The target is a peptidyl-prolyl cis-trans isomerase from Mucilaginibacter, or possibly one domain of it.

Target sequence: MYYQVVKPGTGAAATINSTVTVNYRGKLLNGPPFDSANGYSSPLAALVRGWQIGVPHIKAGGNIVLFVPSALGYGGASLGPIPPNSVLIFDIDLTGVK

Starting minibinder sequence: SNVTVDDVATAIFQLQAESAEAFEKIIENFFKDDKEILREILEVFNGPGYPFKMRYMMLKKVLSRLSAGQLRRLYRILKEELAKQ

Modelled complex:
Amino acid sequence: MYYQVVKPGTGAAATINSTVTVNYRGKLLNGPPFDSANGYSSPLAALVRGWQIGVPHIKAGGNIVLFVPSALGYGGASLGPIPPNSVLIFDIDLTGVK
Amino acid sequence: SNVTVDDVATAIFQLQAESAEAFEKIIENFFKDDKEILREILEVFNGPGYPFKMRYMMLKKVLSRLSAGQLRRLYRILKEELAKQ
Repeated sequence: MYYQVVKPGTGAAATINSTVTVNYRGKLLNGPPFDSANGYSSPLAALVRGWQIGVPHIKAGGNIVLFVPSALGYGGASLGPIPPNSVLIFDIDLTGVK
Repeated sequence: SNVTVDDVATAIFQLQAESAEAFEKIIENFFKDDKEILREILEVFNGPGYPFKMRYMMLKKVLSRLSAGQLRRLYRILKEELAKQ
């Protein structure tokens, strides 16, 4: 999986046991956005594998861009705006860690 | 060619991701006389932090209650707005 740390952040570090609060936009590698949210909060362990690997590279206040291969995303599933075997780009602002 | 629930759900997710404001205005106007369906659709995006896959399935369940005519008309409106974005 490829990622780019845009801002490392200065707050709490995220771990697999953390609940994270984020602003994010998800898009297809060469296509339109398929999802966007502000203030989205979830246990990191409940999110796709690419996020579990990627988000711990930054701290609260940080920003990271993830290039998630299908094996670390939704795999071969067809999910409306997400075709099977899609590579996904997530731009994630980590605003909080609990 | 018939418009499917998946076609409409895809267009809704794409528009909401491009412009939540445009999405909400369209959905509020289209369902102005069916507040229950309106509430259910908005809950998909404004409710608890459900993962994408769950939200996609929730939206399909709501849209499955629409007539074929409603699906075609809604799809046309969504696609026209997406073309402006």

All structures and effects described here come from comparing computed models, and none has been measured.

Round 1 makes the change F52Y in helix 4 of the binder. With it, the binder is predicted to bind the target far less avidly. F52 rests among target F34, D35, Y74, L79, P81 and I82, whereas the tyrosine variant cannot be placed reliably. This largely hydrophobic pocket probably lacks room or a partner for the added hydroxyl. The starting sequence remains the working design.

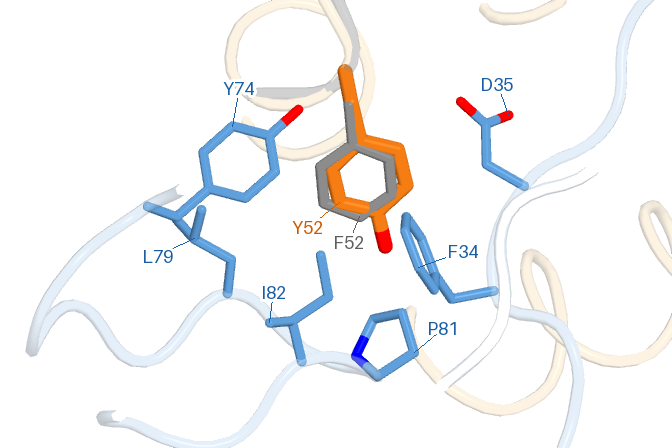
F52Y, laid onto the earlier design's pose, beside target F34, D35, Y74, L79, P81 and I82, with the old side chain gray, the new one orange and target residues blue. These views use one predicted model apiece and draw its polar contacts as dashes; the text follows the consensus of the predictions, so the two can differ.

Round 2 combines Q14K and E18Q in helix 1 with M57I in helix 4. When these are modeled, the complex is destabilized. Binder E18 lies against target P33, while Q14 only grazes target P32, P33 and P81, and M57 grazes target L79. The variant has no dependable pose, and these modest contacts do not explain why. The changes are dropped.

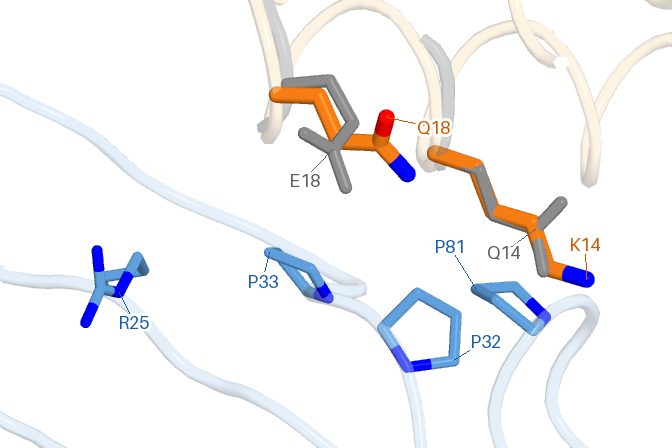
Q14K and E18Q with target R25, P32, P33 and P81.

Round 3 tests F13W in helix 1. Against the target, the variant is predicted to perform far worse than the working design. Binder F13 leans on target P81, a favorable pairing of aromatic and proline rings. With tryptophan the binding mode becomes uncertain, perhaps because the larger indole does not fit, and F13 stays.

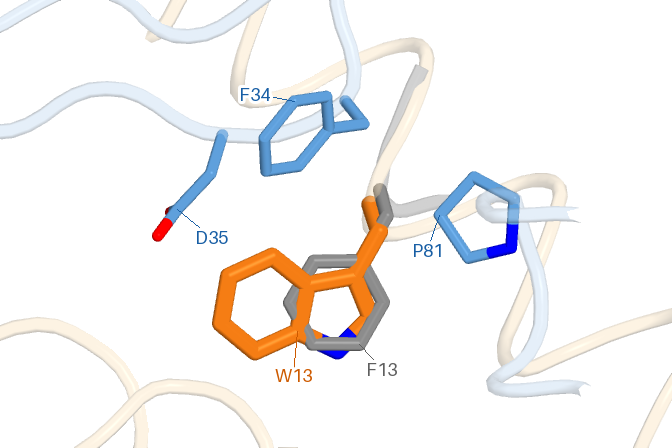
F13W with target F34, D35 and P81.

Round 4 introduces Q16R, also in helix 1. In this variant, the binder's modeled hold on the target is stronger. The glutamine hardly reaches target D35 and S36, but the arginine forms a salt bridge with D35 and a hydrogen bond to the S36 backbone. Its length and positive charge appear to suit this polar stretch. Q16R enters the working design.

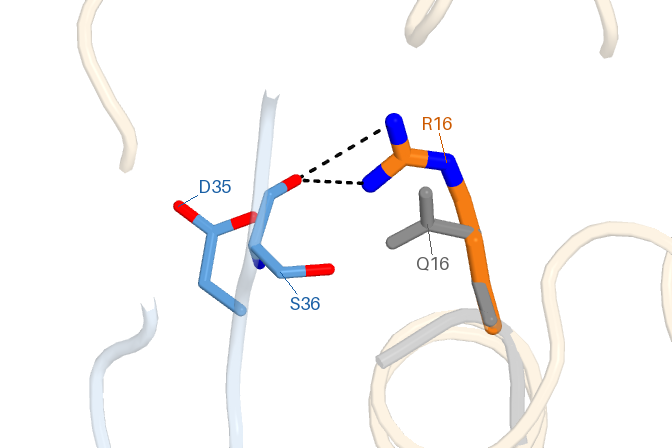
Q16R with target D35 and S36.

Round 5 pairs Y50D, in the loop before helix 4, with F52L and Y56E. With these changes, the binder is expected to bind far less avidly. Binder Y50 makes a backbone hydrogen bond to target Y40, F52 fills the pocket, and Y56 covers target L79 and G80 while hydrogen bonding to the G80 backbone. No reliable complex emerges for the variant, which is discarded. Removing aromatic rings and adding acids near a nonpolar surface could both contribute.

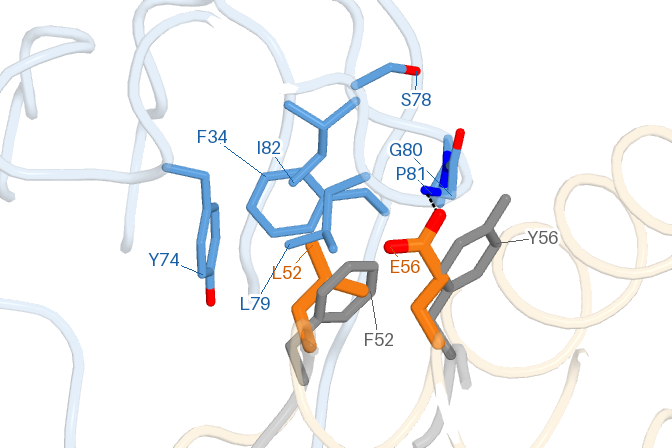
F52L and Y56E with target F34, Y74, S78, L79, G80, P81 and I82.

Round 6 joins F13W to the loop change G47N. When the pair is modeled, the complex is greatly destabilized. Binder G47 has no persistent target contact, F13 rests on target P81, and the variant's position is unresolved. F13W alone gives a similar result, so G47N evidently offers no rescue. Neither is kept.

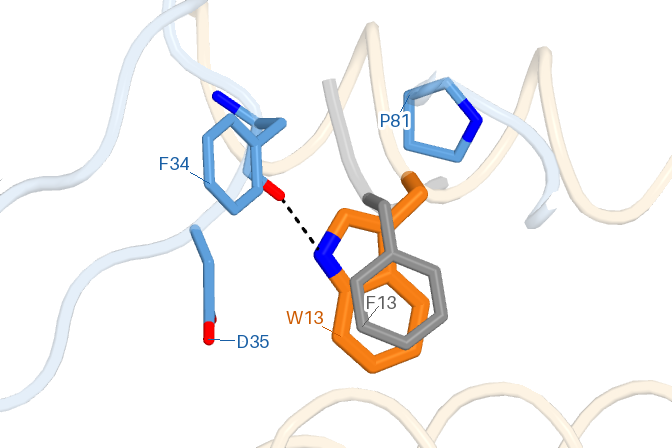
F13W with target F34, D35 and P81.

Round 7 combines G49N, in the same loop, with F52S. The variant's predicted performance falls far below that of the working design. The backbone of binder G49 hydrogen bonds to target Y40 in the starting model, and F52 occupies the pocket, but the variant finds no trustworthy placement. Serine would leave that pocket mostly empty, although losing the flexible glycine may also matter. Both changes are set aside.

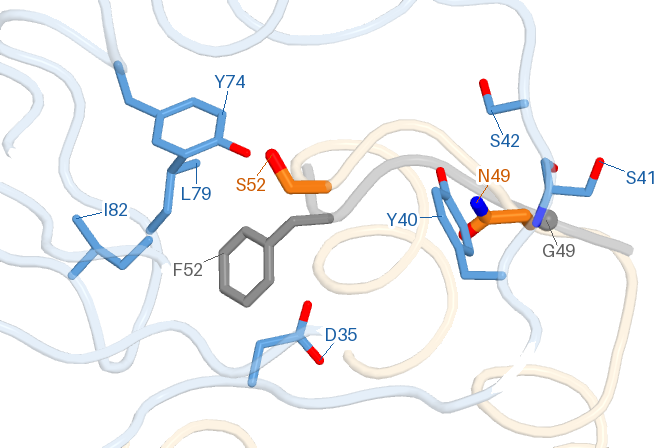
F52S and G49N, laid onto the earlier design's pose, with target D35, Y40, S41, S42, Y74, L79 and I82.

Round 8 makes E18Y and, in helix 4, K53V. In this variant, the computed hold on the target is stronger. Binder Y18 lies against target P33, as the glutamate did. V53 keeps the lysine's contact with target L79 and adds one with target Y74. Each change replaces a charge with a more hydrophobic group beside nonpolar surface, which plausibly helps, though their shares cannot be separated. Both are carried forward.

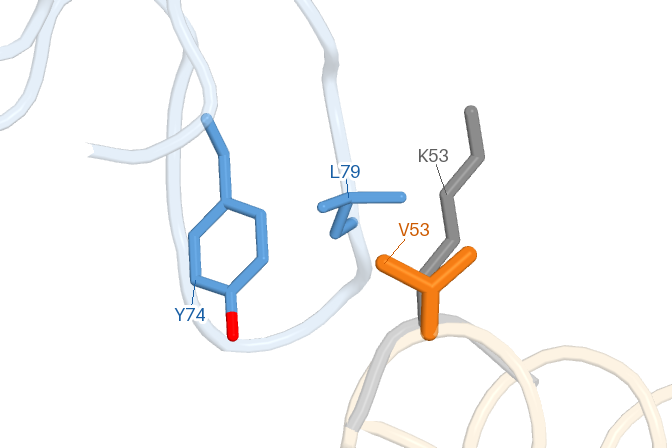
K53V with target Y74 and L79.

Round 9 tests G49A and Y50Q together with R55W in helix 4. With them, the binder is predicted to bind much less avidly. Binder G49 and Y50 now only brush target Y40, with G49 also near target S41, whereas R55 hydrogen bonds to target Y24 and forms a salt bridge with target D35. The variant lacks a credible pose and is dropped. Tryptophan cannot supply the charge pair, a likely but unisolated cause.

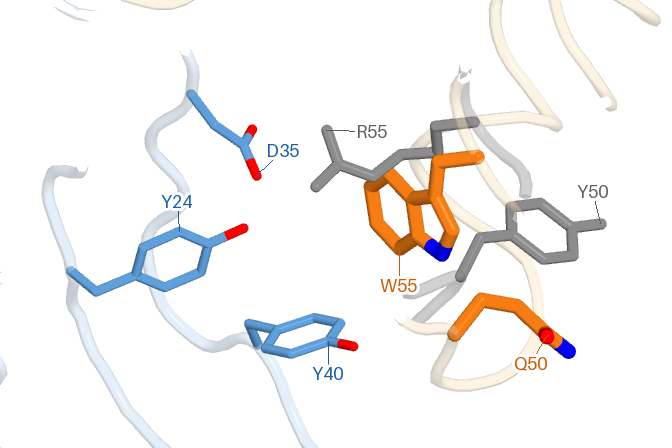
R55W and Y50Q with target Y24, D35 and Y40.

Round 10 makes the single change Q14E. When it is modeled, the complex is destabilized. Both side chains just skim target P32, P33 and P81, so the contacts give no explanation. A charge may be unwelcome beside these prolines, which would also fit Q14K in round 2. The binder keeps Q14.

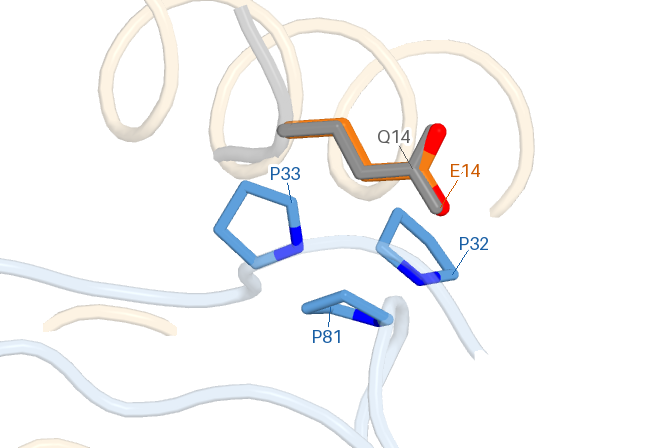
Q14E with target P32, P33 and P81.

Round 11 tests R55E alone. Against the target, this variant is computed to perform far worse than the working design. The arginine's links to target Y24 and D35 give way to a complex that cannot be modeled reliably. Glutamate would put a negative charge near D35, probably turning attraction into repulsion. R55 is retained.

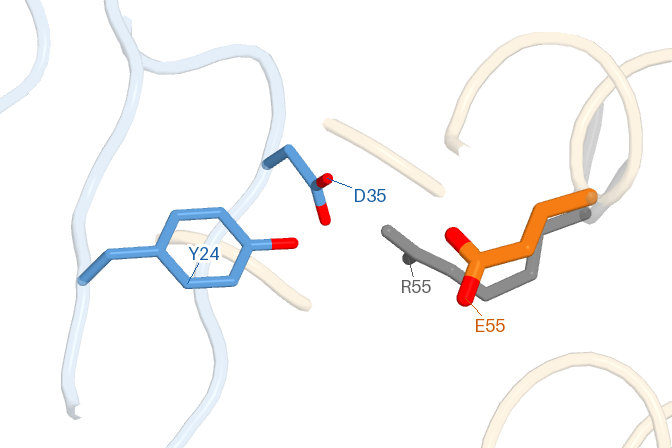
R55E with target Y24 and D35.

Round 12 introduces T10A in helix 1. In this variant, the binder's predicted hold is far weaker. T10 sits against target G80 and P81 and hydrogen bonds to the G80 backbone, while the alanine variant has no well-defined pose. Alanine lacks both the hydroxyl and the branching methyl, so bonding and fit may suffer together. T10 stays.

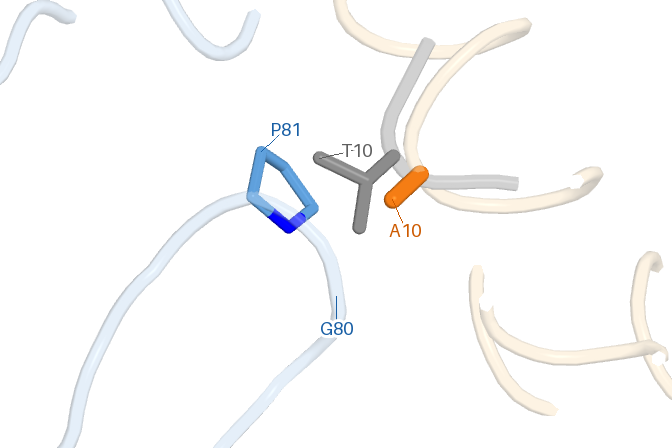
T10A with target G80 and P81.

Round 13 combines R16M, A17F and F52M. With these, the binder is expected to bind far less avidly. Binder R16 bonds to target D35 and S36, A17 nestles against target P33, F34 and D35, and F52 fills the pocket. The variant's docking is uncertain, and it is not kept. Lost charge, crowding at position 17 and a missing ring are all possible causes.

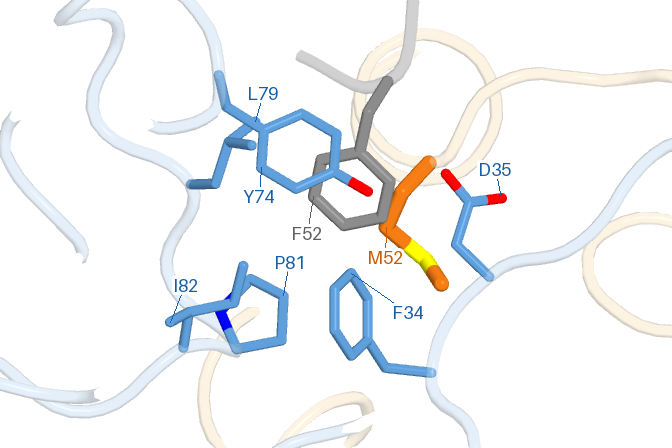
F52M with target F34, D35, Y74, L79, P81 and I82.

Round 14 pairs F13L with N46S in helix 3. When they are modeled, the complex is destabilized. Binder L13 still touches target P81, and position 46 has no lasting contact in either form. Elsewhere, binder Q14 settles against P81 and R55 loses its hydrogen bond to target Y24. Together with F13W, this suggests that position 13 prefers the size and shape of phenylalanine, although N46S may contribute. Neither change is adopted.

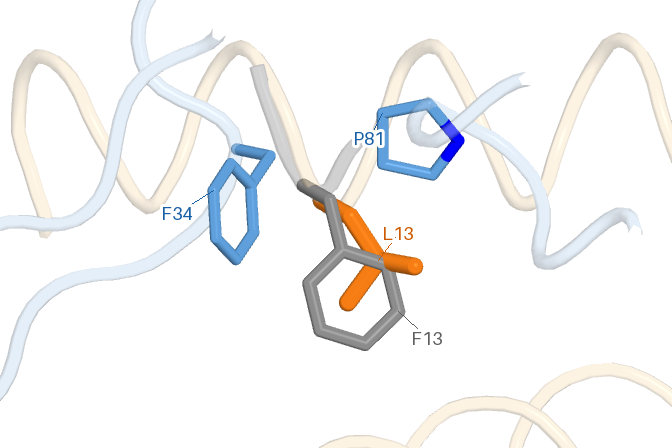
F13L with target F34 and P81.

Round 15 makes D6E in helix 1, A20F in helix 2 and M57K in helix 4. The variant is predicted to perform far better than the working design. Binder A20 makes no regular contact, but F20 reaches target S36 and A37, extending the interface. Positions 6 and 57 stay clear of the target before and after. The new ring is the most visible explanation, but it is not tested alone, and indirect effects of the others remain possible. All three join the working design.

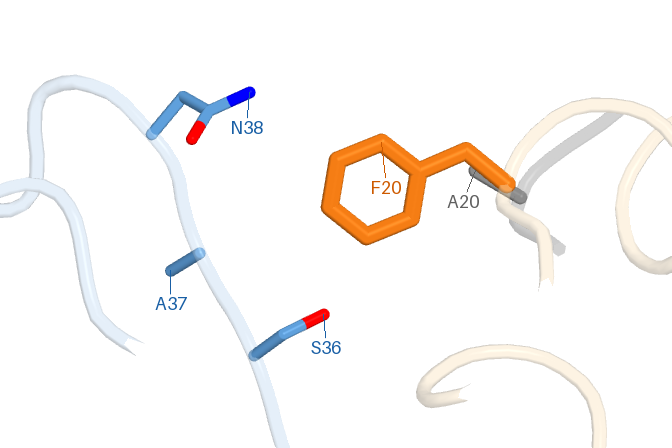
A20F with target S36, A37 and N38.

Round 16 tests T10S, A17W and F20Y. In this variant, the modeled hold on the target is far weaker. Binder S10 loses threonine's bond to target G80 and only grazes target P81. W17 keeps the contact with target P33, lies along target R25 and bonds to the target G26 backbone, but gives up alanine's backbone bond to R25 and its contacts with target F34 and D35. Y20 hydrogen bonds to target S36 and the A37 backbone and touches N38. Binder F13 moves from P81 to F34, while Y56 gains P81. The new bonds apparently fail to compensate for a disturbed helix 1, and the changes are dropped.

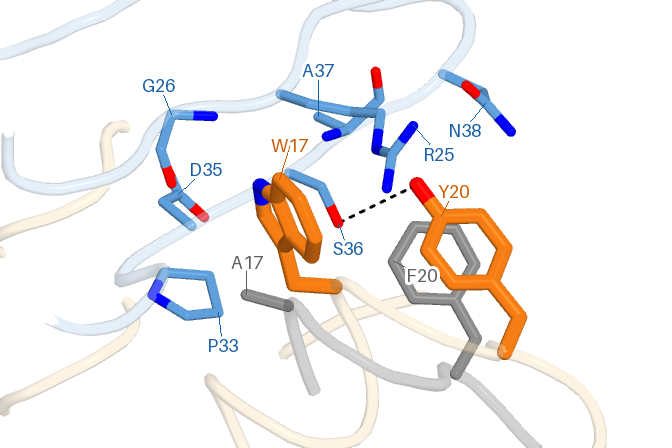
A17W and F20Y with target R25, G26, P33, D35, S36, A37 and N38.

Round 17 combines the loop change P51A with Y56R. With them, the binder is predicted to bind much less avidly. Binder P51 scarcely meets target Y40, whereas Y56 both covers target L79 and G80 and bonds to the G80 backbone. The variant cannot be positioned with confidence and is discarded. As in round 5, a charge replaces the ring at position 56, which may be costly, though removing proline could also loosen the loop.

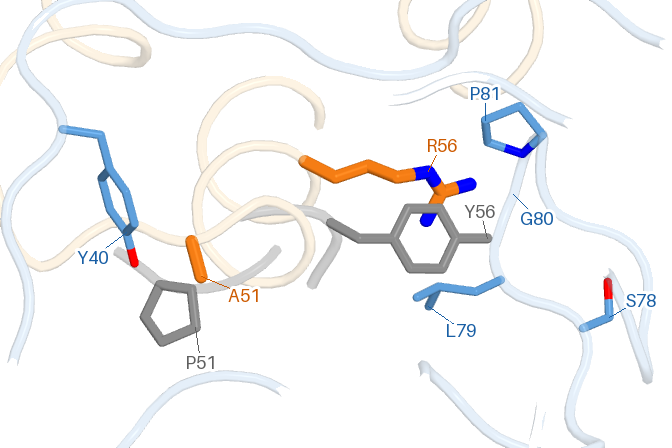
Y56R and P51A with target Y40, S78, L79, G80 and P81.

Round 18 makes R16K, Y18H and R55Q. When these are modeled, the complex is greatly destabilized. Binder R16 by now bonds only to the target S36 backbone, and K16 keeps that bond and adds a salt bridge with target D35. H18 preserves the contact with target P33. Q55, however, loses arginine's bonds to target Y24 and D35 and merely brushes D35 and Y40. Binder A17 gains a backbone bond to S36 as F20 loses contact with it. Given round 11, the loss of R55 is the likeliest cause. None of these changes is kept.

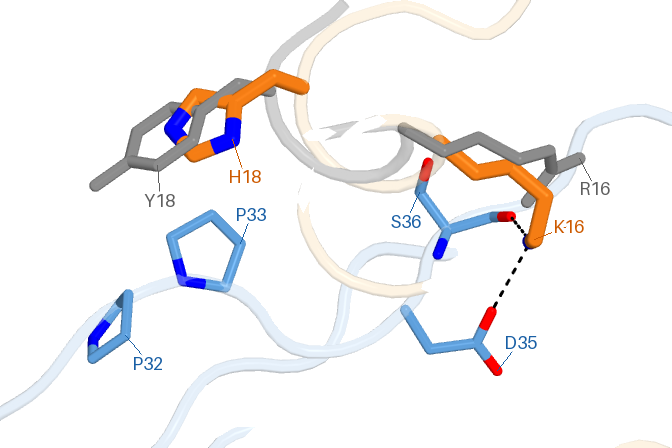
R16K and Y18H with target P32, P33, D35 and S36.

The best design overall is that of round 15, carrying D6E, Q16R, E18Y, A20F, K53V and M57K. Its interface is modeled with confidence, and it is predicted to bind far better than the starting design.

Final sequence: SNVTVEDVATAIFQLRAYSFEAFEKIIENFFKDDKEILREILEVFNGPGYPFVMRYKMLKKVLSRLSAGQLRRLYRILKEELAKQ

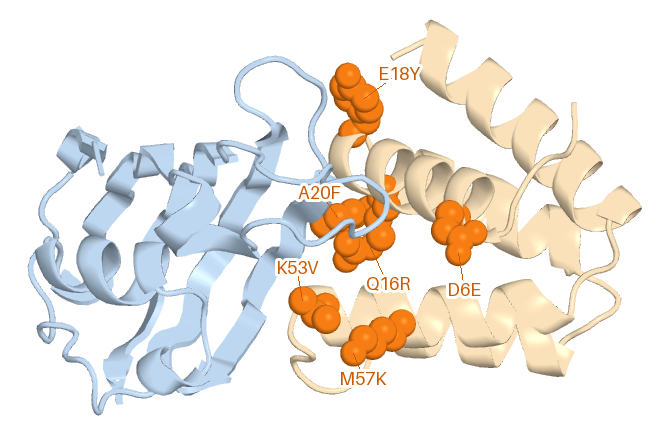
The whole final complex, with the target pale blue, the binder pale orange and side chains that differ from the start as orange spheres.

The predictions favor a binder with phenylalanine at position 52, filling the pocket around target F34, Y74, L79, P81 and I82, and arginine at 55, engaging target Y24 and D35. Along the target loop from L79 to P81, they favor threonine at binder position 10, phenylalanine at 13 and tyrosine at 56, which combine close nonpolar contact with hydrogen bonds to the G80 backbone. Arginine at binder position 16 suits target D35 and S36, though its salt bridge does not persist in every model. With evidence only from combined changes, the models also favor a small residue at binder position 17, tyrosine at 18 against target P33, phenylalanine at 20 against target S36 and A37, and valine at 53 against target Y74 and L79.

The predictions argue against a hydroxyl on the ring at binder position 52, a larger ring at 13, alanine at 10 and an acid at 14 or 55, and less directly against a charge at 56. They favor adding contact at the margins while leaving the core intact, since variants that gain hydrogen bonds but lose established ones fare worse.